Designing a minibinder against phosphohistidine phosphatase SixA

The target is phosphohistidine phosphatase SixA from Cyclobacteriaceae.

Target sequence: MKQLFLLRHGEAGFSQGSDFQRQLTEKGRENLVRMGKSLDKKLKSVDLMYCSTAQRTMETADLIGKYITIKESMFTKVIYHGDMGDMIALLEKTSSSVDSCLLVGHNPTISLLLAHLSDENYLGLQPGMMAVIDLEISEWKMIGFGTGILKEIIQ

Starting binder: MELDAAEMRSRRIGGLPVYDFPLADSDTIVVAVLDSPKSAITVNADGTLTVNVSGPVREERRR

Predicted starting complex, target first:
Amino acid sequence: MKQLFLLRHGEAGFSQGSDFQRQLTEKGRENLVRMGKSLDKKLKSVDLMYCSTAQRTMETADLIGKYITIKESMFTKVIYHGDMGDMIALLEKTSSSVDSCLLVGHNPTISLLLAHLSDENYLGLQPGMMAVIDLEISEWKMIGFGTGILKEIIQ
Amino acid sequence: MELDAAEMRSRRIGGLPVYDFPLADSDTIVVAVLDSPKSAITVNADGTLTVNVSGPVREERRR
């Protein structure tokens, strides 16, 4: 069995520069800290994190990483620009030695992925929400429609 | 030294934060240890990362 955690970045403000450079708001950071403290009771580590290179997702990952151990990380623009199929393609390539994976990304794509994997109606994740999915697969290349069970939403 | 990268990987090896920067259109991976990653890594307007490496770097092939 594999576990997948889908995290939408925290609340972000406007940027004078590009959208990539939008930073978390103070409220967004405070909410992530609160969520991170509640994770200490539920989650100790993840084997691999995929994270968008947007400032707000990198800041989100940094804050969460103070509360859980992230053993390996991959930061890529694909998560910013890509669609659900691109997210699935990243996950499919994950080593079979990885048992738990975190994906830090953006709506609507991350919420569409949740609905697709769990075979549920679309549920829009709010900023800073984490979905916990148990995948009924032995290897990541088997990931697909309806292979997961949504266990919990953490915020 | 200054690098621009479209992706970055990190892992801990013996407690050291080791970073890999796969180069586009190449089998080459630049490997570095970053002492202060928050100050060393900047998100550019186009979503690439500018990384300032003050220590030694190594080049490795993928695989």
């Amino acid at each position: 069995m594999k576990q997948l955690f889908l995290l939408r970045h925290g609340e972000a403000g406007f940027s004078q520069g590009s959208d990539f450079q939008r930073q978390l708001t103070e409220k967004g950071r405070e909410n992530l800290v609160r969520m991170g403290k509640s994770l200490d009771k539920k989650l100790k580590s993840v084997d691999l994190m995929y994270c968008s290179t947007a400032q707000r997702t990198m800041e989100t990952a940094d804050l969460i990483g103070k509360y859980i151990t992230i053993k390996e990380s991959m930061f890529t623009k694909v998560i910013y620009h890509g669609d659900m199929g691109d997210m699935i393609a990243l996950l499919e390539k994950t080593s079979s030695s990885v048992d738990s994976c975190l994906l830090v990304g953006h709506n609507p794509t991350i919420s569409l992925l949740l609905a697709h994997l769990s075979d549920e109606n679309y549920l829009g994740l709010q900023p800073g929400m984490m979905a916990v999915i148990d995948l009924e697969i032995s290897e990541w290349k088997m990931i697909g429609f309806g292979t997961g069970i949504l266990k919990e939403i953490i915020q | 030294m200054e690098l621009d990268a479209a992706e970055m990987r990190s892992r801990r090896i013996g407690g050291l934060p080791v970073y890999d920067f796969p180069l586009a259109d190449s089998d080459t991976i630049v490997v570095a240890v970053l002492d202060s990653p928050k100050s060393a890594i900047t998100v550019n307007a186009d979503g690439t990362l500018t990384v300032n490496v003050s220590g030694p770097v190594r080049e490795e092939r993928r695989r």

Every structure and binding effect described here is computed rather than measured.

Design 1 gives the starting binder, our first parent, threonine in place of Ala6, tryptophan in place of Glu7, glutamate in place of Asp46 and lysine in place of Leu49. On the target, Ala6 grazes Thr53 and residues 75 to 77, Glu7 rests on Thr76, Asp46 makes a backbone hydrogen bond to Lys77, and Leu49 lies against Thr53 and Met58. Would you expect these mutations to destabilise the complex?

Prediction: Yes, the complex is likely much destabilised, and no reliable binding geometry emerges. Putting a charged lysine against the target's nonpolar Met58 may be costly, but the mutations cannot be judged separately.

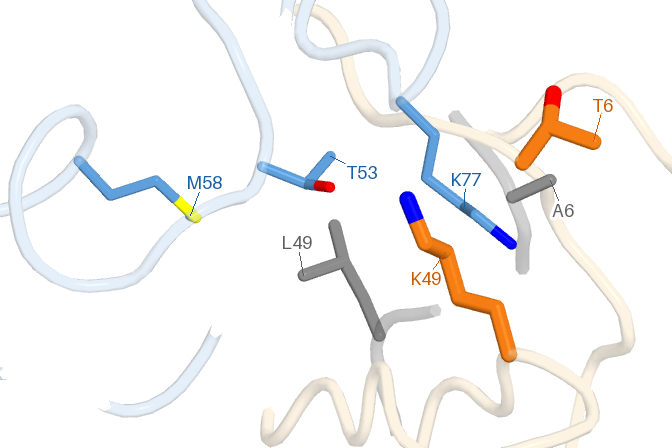
Lysine in place of Leu49 and threonine in place of Ala6, overlaid on the parent's pose near target Thr53, Met58 and Lys77, with old side chains gray, new ones orange and target residues blue. Only one of the repeated predictions is pictured each time, with dashes for its possible hydrogen bonds; the description keeps to bonds found in a majority of the models.

Design 2 has valine in place of Ser10, in the binder's first strand, whose backbone pairs here with target Ser73. Describe the change in predicted affinity.

Prediction: Predicted affinity rises sharply, and this design becomes the parent. Val10 keeps the backbone hydrogen bond and adds side-chain contact with target Ser73 and Phe75. Valine favors strands, and its methyl groups probably suit the aromatic ring better than a hydroxyl does.

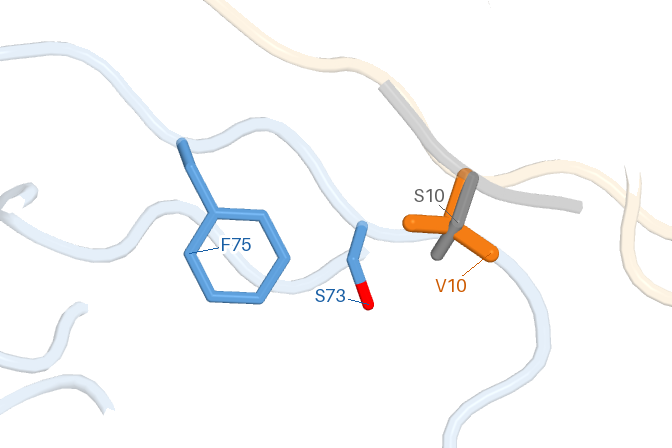
Valine in place of Ser10, with target Ser73 and Phe75.

Design 3 has isoleucine in place of Met8, leucine in place of Arg9, tyrosine in place of Ala45 and isoleucine in place of Asp46. Met8 pairs with and leans on target Phe75, while Arg9 forms a salt bridge with target Glu72 and touches Met74. The loop residues Ala45 and Asp46 make backbone hydrogen bonds to target Ser18 and Lys77, respectively. Should this design bind worse than the parent?

Prediction: Yes, it should bind far worse, and it cannot be placed on the target with confidence. Leucine cannot form Arg9's salt bridge, though any of the mutations could contribute.

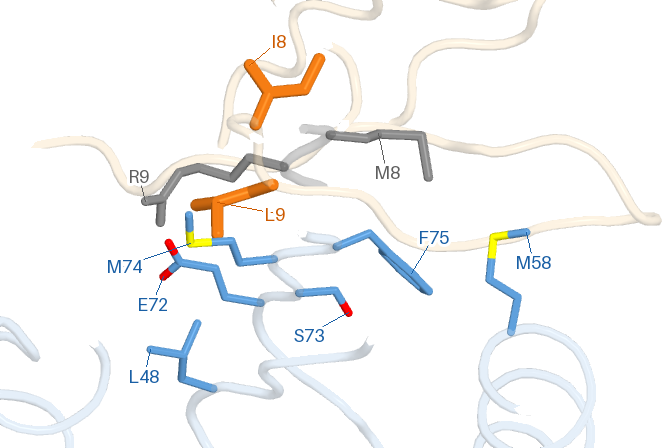
Leucine in place of Arg9 and isoleucine in place of Met8, with target Glu72, Met74 and Phe75.

Design 4 has phenylalanine in place of Leu49, which reaches from the binder's fifth strand to target Thr53 and Met58. Is this likely to destabilise the complex?

Prediction: Yes, the complex is likely much less stable. Phe49 keeps target Thr53 but trades Met58 for Phe75. Binder Val43 picks up the Met58 contact, while Val10 loses side-chain contact with target Ser73 and Lys38 loses its salt bridge to target Asp62. The rigid ring seems to fit poorly, shifting the interface around it.

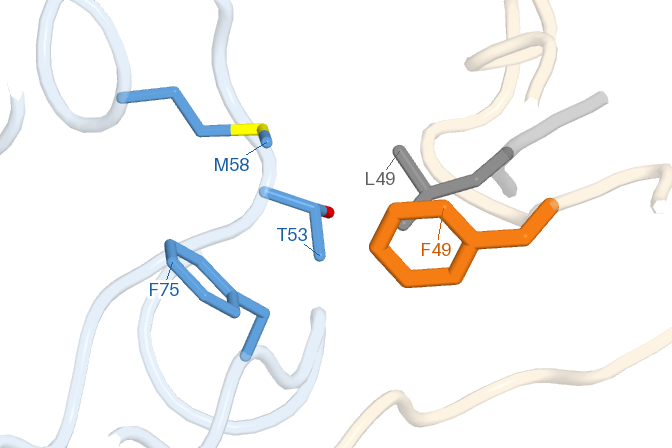
Phenylalanine in place of Leu49, with target Thr53, Met58 and Phe75.

Design 5 has isoleucine in place of Leu3, phenylalanine in place of Arg12 and glycine in place of Asp25. Arg12, in the first strand, brushes target Lys71, and the others make no lasting target contact. How does predicted affinity change?

Prediction: Predicted affinity holds about steady, and the parent stays. Phe12 only skims target Ile70 and Lys71, and the other positions remain out of contact, so little seems gained or lost.

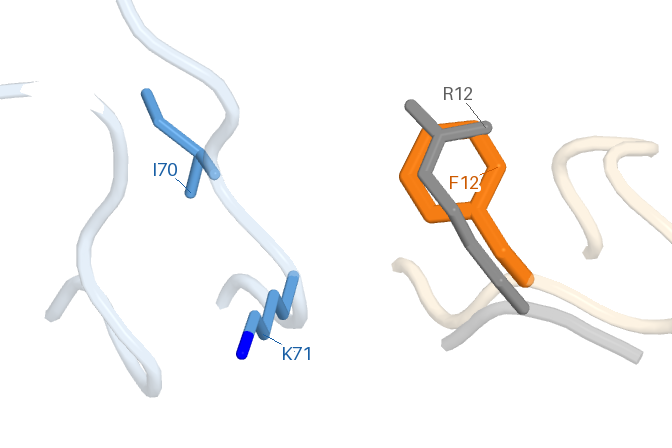
Phenylalanine in place of Arg12, with target Ile70 and Lys71.

Design 6 has valine in place of Ala6, a first-strand residue whose backbone hydrogen-bonds to that of target Lys77 in this parent. Should it bind worse?

Prediction: No, it should bind about as well, and the parent is unchanged. Val6 lacks the hydrogen bond and only grazes target Lys77, suggesting that this end of the strand pairing contributes little.

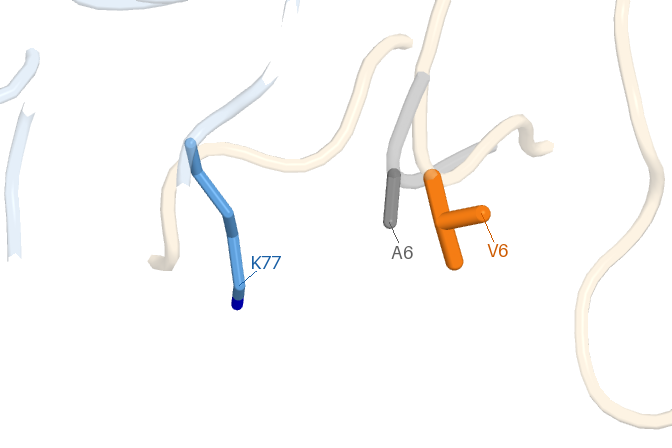
Valine in place of Ala6, with target Lys77.

Design 7 has leucine in place of Lys38, a loop residue that forms a salt bridge with Asp62 on a target helix while lying near the like charge of target Lys66. Would you expect the complex to be destabilised?

Prediction: Yes, it is likely destabilised by a wide margin. Leu38 settles against target Met58 and Asp62, but the salt bridge is gone, as is binder Arg11's contact with target Glu72. The ion pair appears to be worth more than added nonpolar contact and relief from repulsion together.

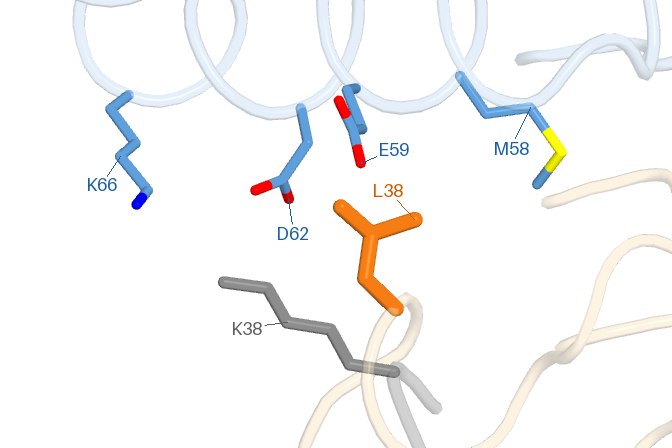
Leucine in place of Lys38, with target Met58, Asp62 and Lys66.

Design 8 has alanine in place of Glu7, methionine in place of Arg11, proline in place of Lys38 and serine in place of Gly47. On the target, Glu7 touches Met74 and Thr76, Arg11 lies along Glu72, Lys38 pairs with Asp62, and Gly47 makes a backbone hydrogen bond to Thr53. Describe the effect on predicted affinity.

Prediction: Predicted affinity falls steeply, leaving no dependable pose. Removing the positive charges beside target Glu72 and Asp62 is a plausible cause, although no mutation is isolated.

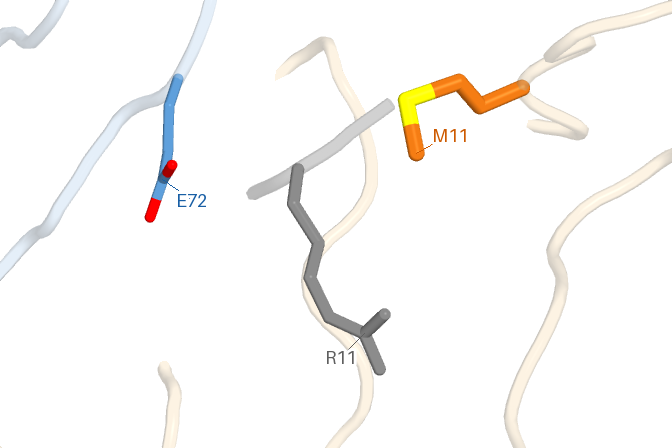
Methionine in place of Arg11, overlaid on the parent's pose beside target Glu72.

Design 9 has lysine in place of Arg11, the first-strand residue lying along target Glu72. Should it bind worse than the parent?

Prediction: Yes, it should bind far worse. Lys11 keeps the charge and still touches target Glu72, so the contacts do not explain the loss. Arginine's longer reach or flat guanidinium group may matter.

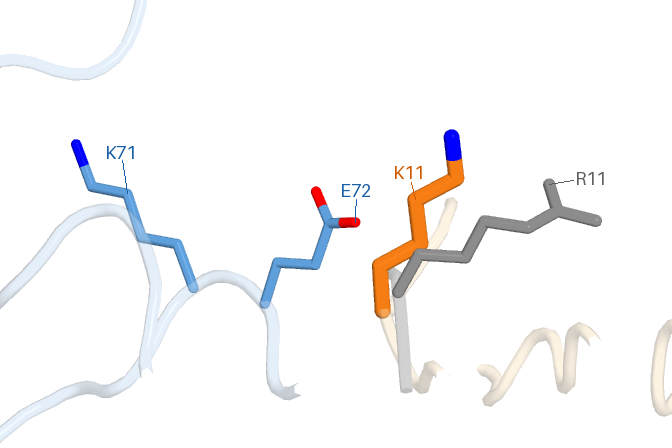
Lysine in place of Arg11, with target Lys71 and Glu72.

Design 10 has threonine in place of Ser26, arginine in place of Lys38 and arginine in place of Thr42. Only Lys38 steadily engages the target, pairing with Asp62 near Lys66. Would you expect a less stable complex?

Prediction: No, stability likely stays about the same, and the parent is retained. Arg38 preserves the salt bridge, still near target Lys66, and the other new residues form no steady contacts. Either positive side chain seems able to serve target Asp62.

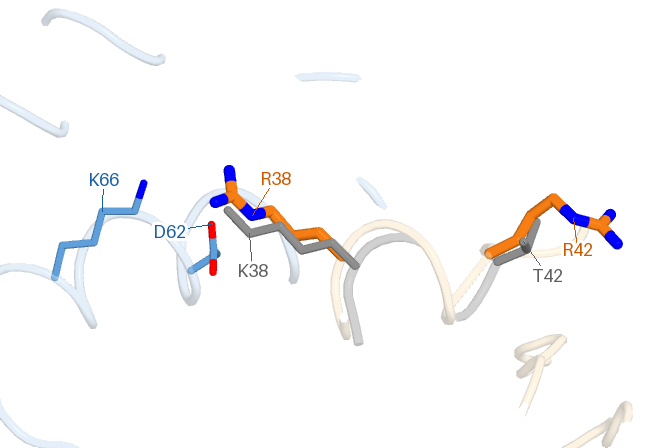
Arginine in place of Lys38 and of Thr42, with target Asp62 and Lys66.

Design 11 has threonine in place of Val10, leucine in place of Asn44 and serine in place of Ala45. On the target, Val10 contacts Ser73 and Phe75, Asn44 brushes Phe20 and Gln21, and Ala45 makes a backbone hydrogen bond to Ser18. What happens to predicted affinity?

Prediction: Predicted affinity drops greatly, and the binder's placement becomes uncertain. Threonine has valine's shape but brings a hydroxyl back near target Phe75. That would fit the weaker result with serine at position 10, though the other mutations may share the blame.

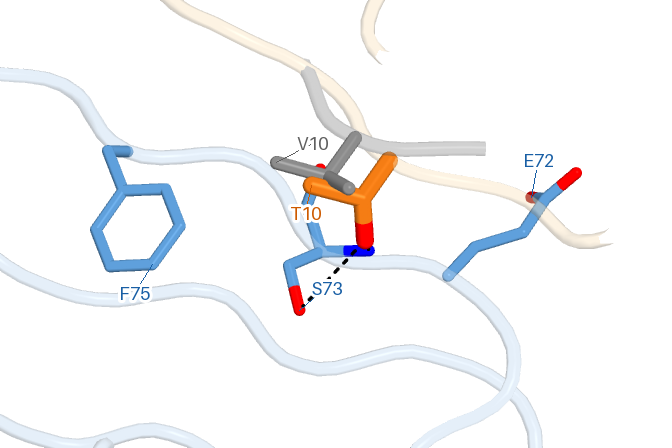
Threonine in place of Val10, with target Glu72, Ser73 and Phe75.

Design 12 has threonine in place of Asp4, leucine in place of Phe21 and arginine in place of Lys38. Asp4 and Phe21, in the binder's first and second strands, have no steady target contact, while Lys38 pairs with target Asp62. Should this design bind worse?

Prediction: No, it should bind better, and it becomes the parent with all three mutations. Arg38 keeps the salt bridge, and Thr4 and Leu21 stay out of contact, so the contacts leave the gain unexplained. Arg38 also appeared in design 10 without benefit and cannot be credited alone.

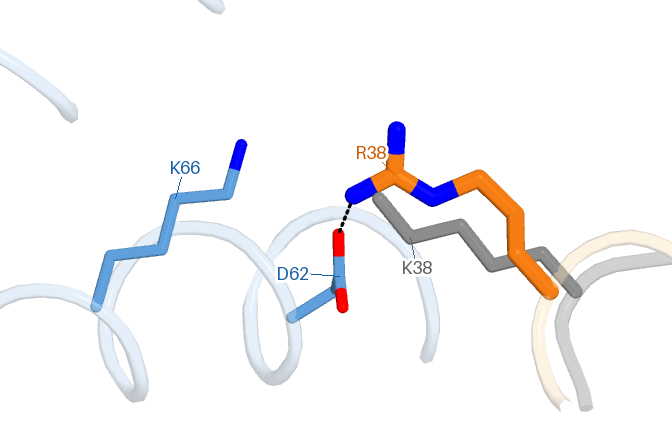
Arginine in place of Lys38, with target Asp62 and Lys66.

Design 13 has asparagine in place of Gly14, proline in place of Ala24 and threonine in place of Ser26, all in binder loops without lasting target contact. Are these mutations likely to destabilise the complex?

Prediction: No, stability is likely about the same, and the parent stays. The new residues do not engage the target either, which probably explains the tolerance.

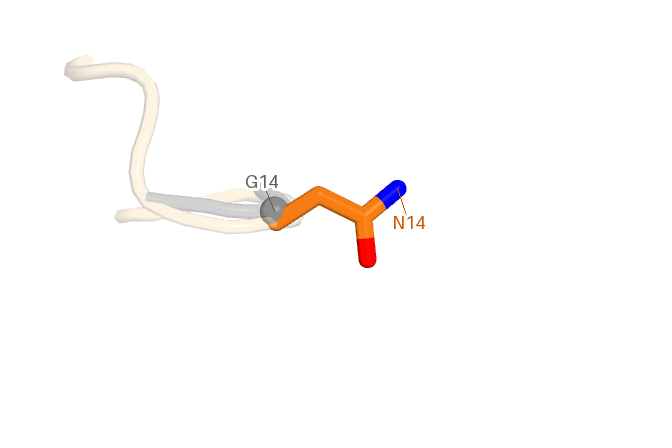
Asparagine in place of Gly14, with no target residue near enough to draw.

Design 14 has phenylalanine in place of Arg12, glutamate in place of Ile13, alanine in place of Pro22 and aspartate in place of Ser36. Arg12 skims target Ile70 and Lys71, and the rest have no steady target contact. Describe the change in predicted affinity.

Prediction: Predicted affinity rises, and this becomes the parent. Phe12 now rests against target Lys71, while the other new residues remain out of contact. Binder Glu7 gains a hydrogen bond to target Thr76 but leaves Met74, and binder Ala6 loses its backbone bond to target Lys77. A ring may suit the lysine's hydrocarbon stem better than another positive charge does, but Phe12 brought no gain in design 5, so the credit belongs to the set.

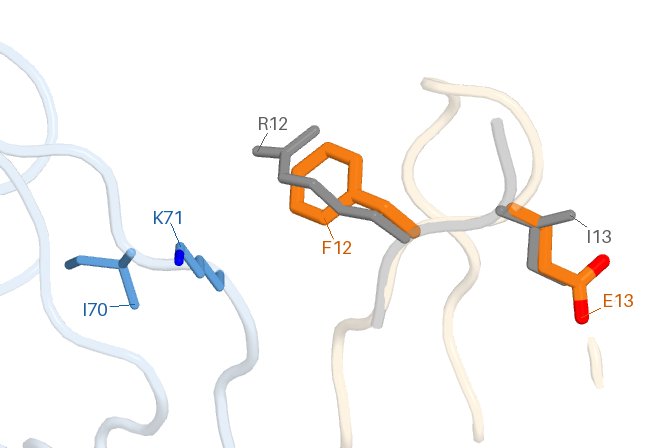
Phenylalanine in place of Arg12 and glutamate in place of Ile13, with target Ile70 and Lys71.

Design 15 has leucine in place of Val43, a fourth-strand residue that sits against target Phe20 and Gln55 and makes a backbone hydrogen bond to target Gln21. Should it bind worse than the parent?

Prediction: Yes, it should bind far worse, with no trustworthy pose. Both side chains are nonpolar, so shape is the likely issue: leucine is longer, branches farther out and may crowd a site that fits valine.

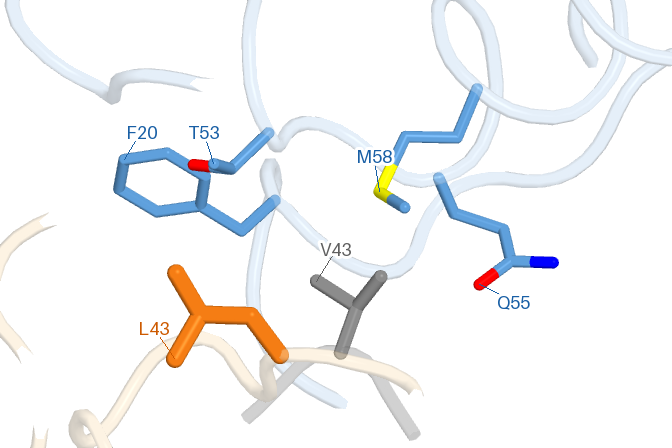
Leucine in place of Val43, overlaid on the parent's pose near target Phe20, Thr53, Gln55 and Met58.

Design 16 has arginine in place of Glu7, isoleucine in place of Thr48 and phenylalanine in place of Leu49. On the target, Glu7 hydrogen-bonds to Thr76, Thr48 grazes Lys77, and Leu49 contacts Thr53 and Met58. Would you expect destabilisation?

Prediction: Yes, the complex is likely severely destabilised, and its geometry is unresolved. Phe49 was harmful alone in design 4 and is a reasonable suspect, though the others may add to the loss.

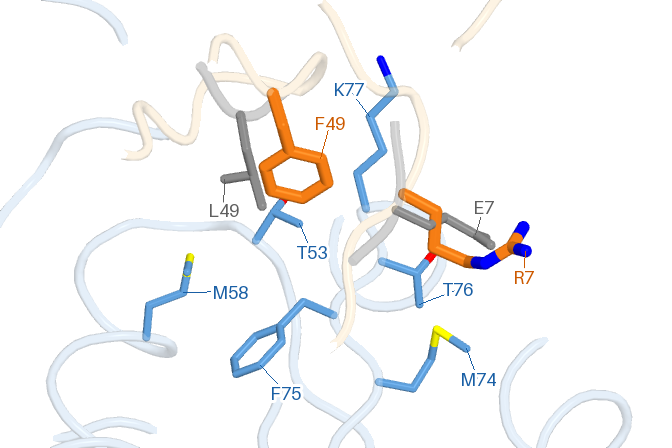
Phenylalanine in place of Leu49 and arginine in place of Glu7, overlaid on the parent's pose near target Thr53, Met58 and Thr76.

Design 17 has alanine in place of Val10, which pairs with target Ser73 and rests its side chain against Ser73 and Phe75. How does predicted affinity respond?

Prediction: Predicted affinity falls sharply, and no convincing pose remains. Alanine can still make backbone hydrogen bonds, but it is probably too small to cover target Phe75, and it favors strands less. Taken with serine and threonine, this suggests a need for both bulk and nonpolar character.

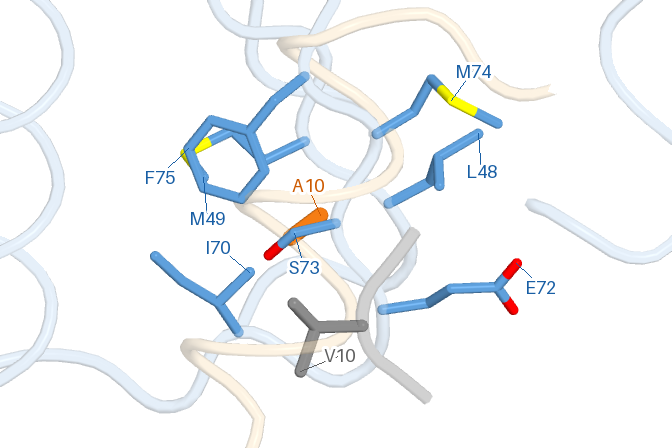
Alanine in place of Val10, overlaid on the parent's pose near target Ile70, Ser73 and Phe75.

Design 18 has leucine in place of Val43, phenylalanine in place of Ala45 and arginine in place of Leu49. On the target, Val43 meets Phe20, Gln21 and Gln55, Ala45 bonds to Ser18, and Leu49 touches Thr53 and Met58. Should this design bind worse?

Prediction: Yes, it should bind much worse, and it has no well-defined position on the target. Leu43 alone did as much in design 15, so the effects of the ring at 45 and the charge at 49 remain unknown.

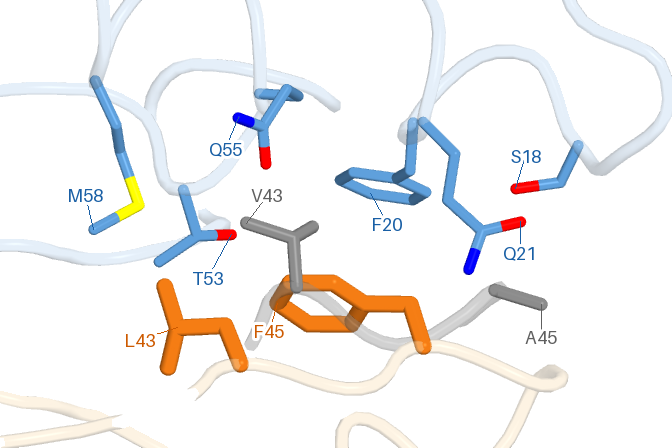
Leucine in place of Val43 and phenylalanine in place of Ala45, overlaid on the parent's pose near target Ser18, Phe20, Gln21 and Gln55.

Design 19 has arginine in place of Glu7, the first-strand residue that touches and hydrogen-bonds to target Thr76. Would you expect this to destabilise the complex?

Prediction: Yes, the complex is likely far less stable. Arg7 gives up target Thr76 and lies against Met74 instead. Glutamate's carboxylate can accept a hydrogen bond from a threonine hydroxyl, a role that arginine presumably cannot fill.

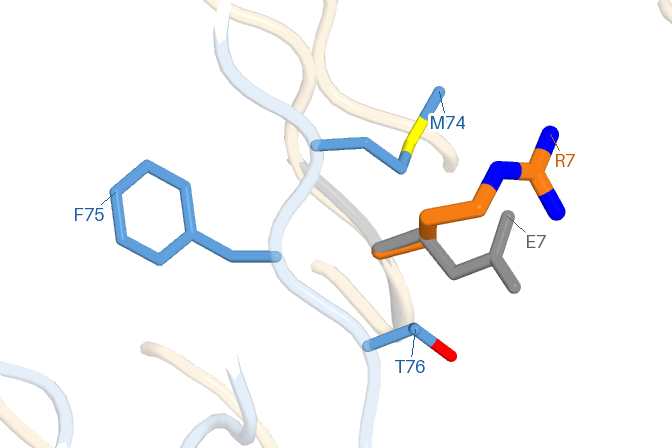
Arginine in place of Glu7, with target Met74, Phe75 and Thr76.

The best design overall is design 14, which carries forward the mutations of designs 2 and 12. It has a confidently modelled interface and is predicted to bind far better than the starting binder.

Final binder: MELTAAEMRVRFEGGLPVYDLALADSDTIVVAVLDDPRSAITVNADGTLTVNVSGPVREERRR

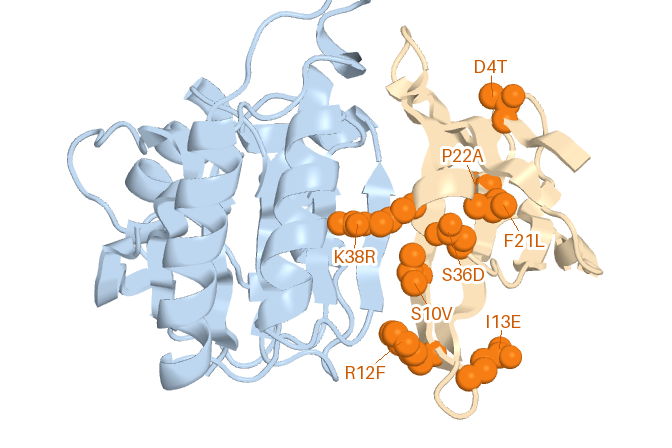
The whole final complex, with the target pale blue, the binder pale orange and side chains that differ from the start as orange spheres.

Against this target, the predictions favor a binder strand paired with target Ser73 and Phe75 through the backbones of binder Val10 and Met8. Position 10 does best with valine, nonpolar and large enough to reach target Phe75. Along the same strand, they favor glutamate at 7 for target Thr76 and arginine at 11 beside target Glu72. Binder Arg9, salt-bridged to that glutamate, and Phe12, against target Lys71, belong to the favored design, though neither is tested alone.

Beyond that strand, the predictions favor lysine or arginine at binder position 38 for target Asp62, valine at 43 against target Phe20 and Gln55, and leucine at 49 against target Thr53 and Met58. Binder residues 43, 45, 46 and 47 add backbone hydrogen bonds to target Gln21, Ser18, Lys77 and Thr53, respectively. The changes to avoid, by these predictions, are arginine at 7, serine or alanine at 10, lysine at 11, loss of the charge at 38, and larger side chains such as leucine at 43 or phenylalanine at 49.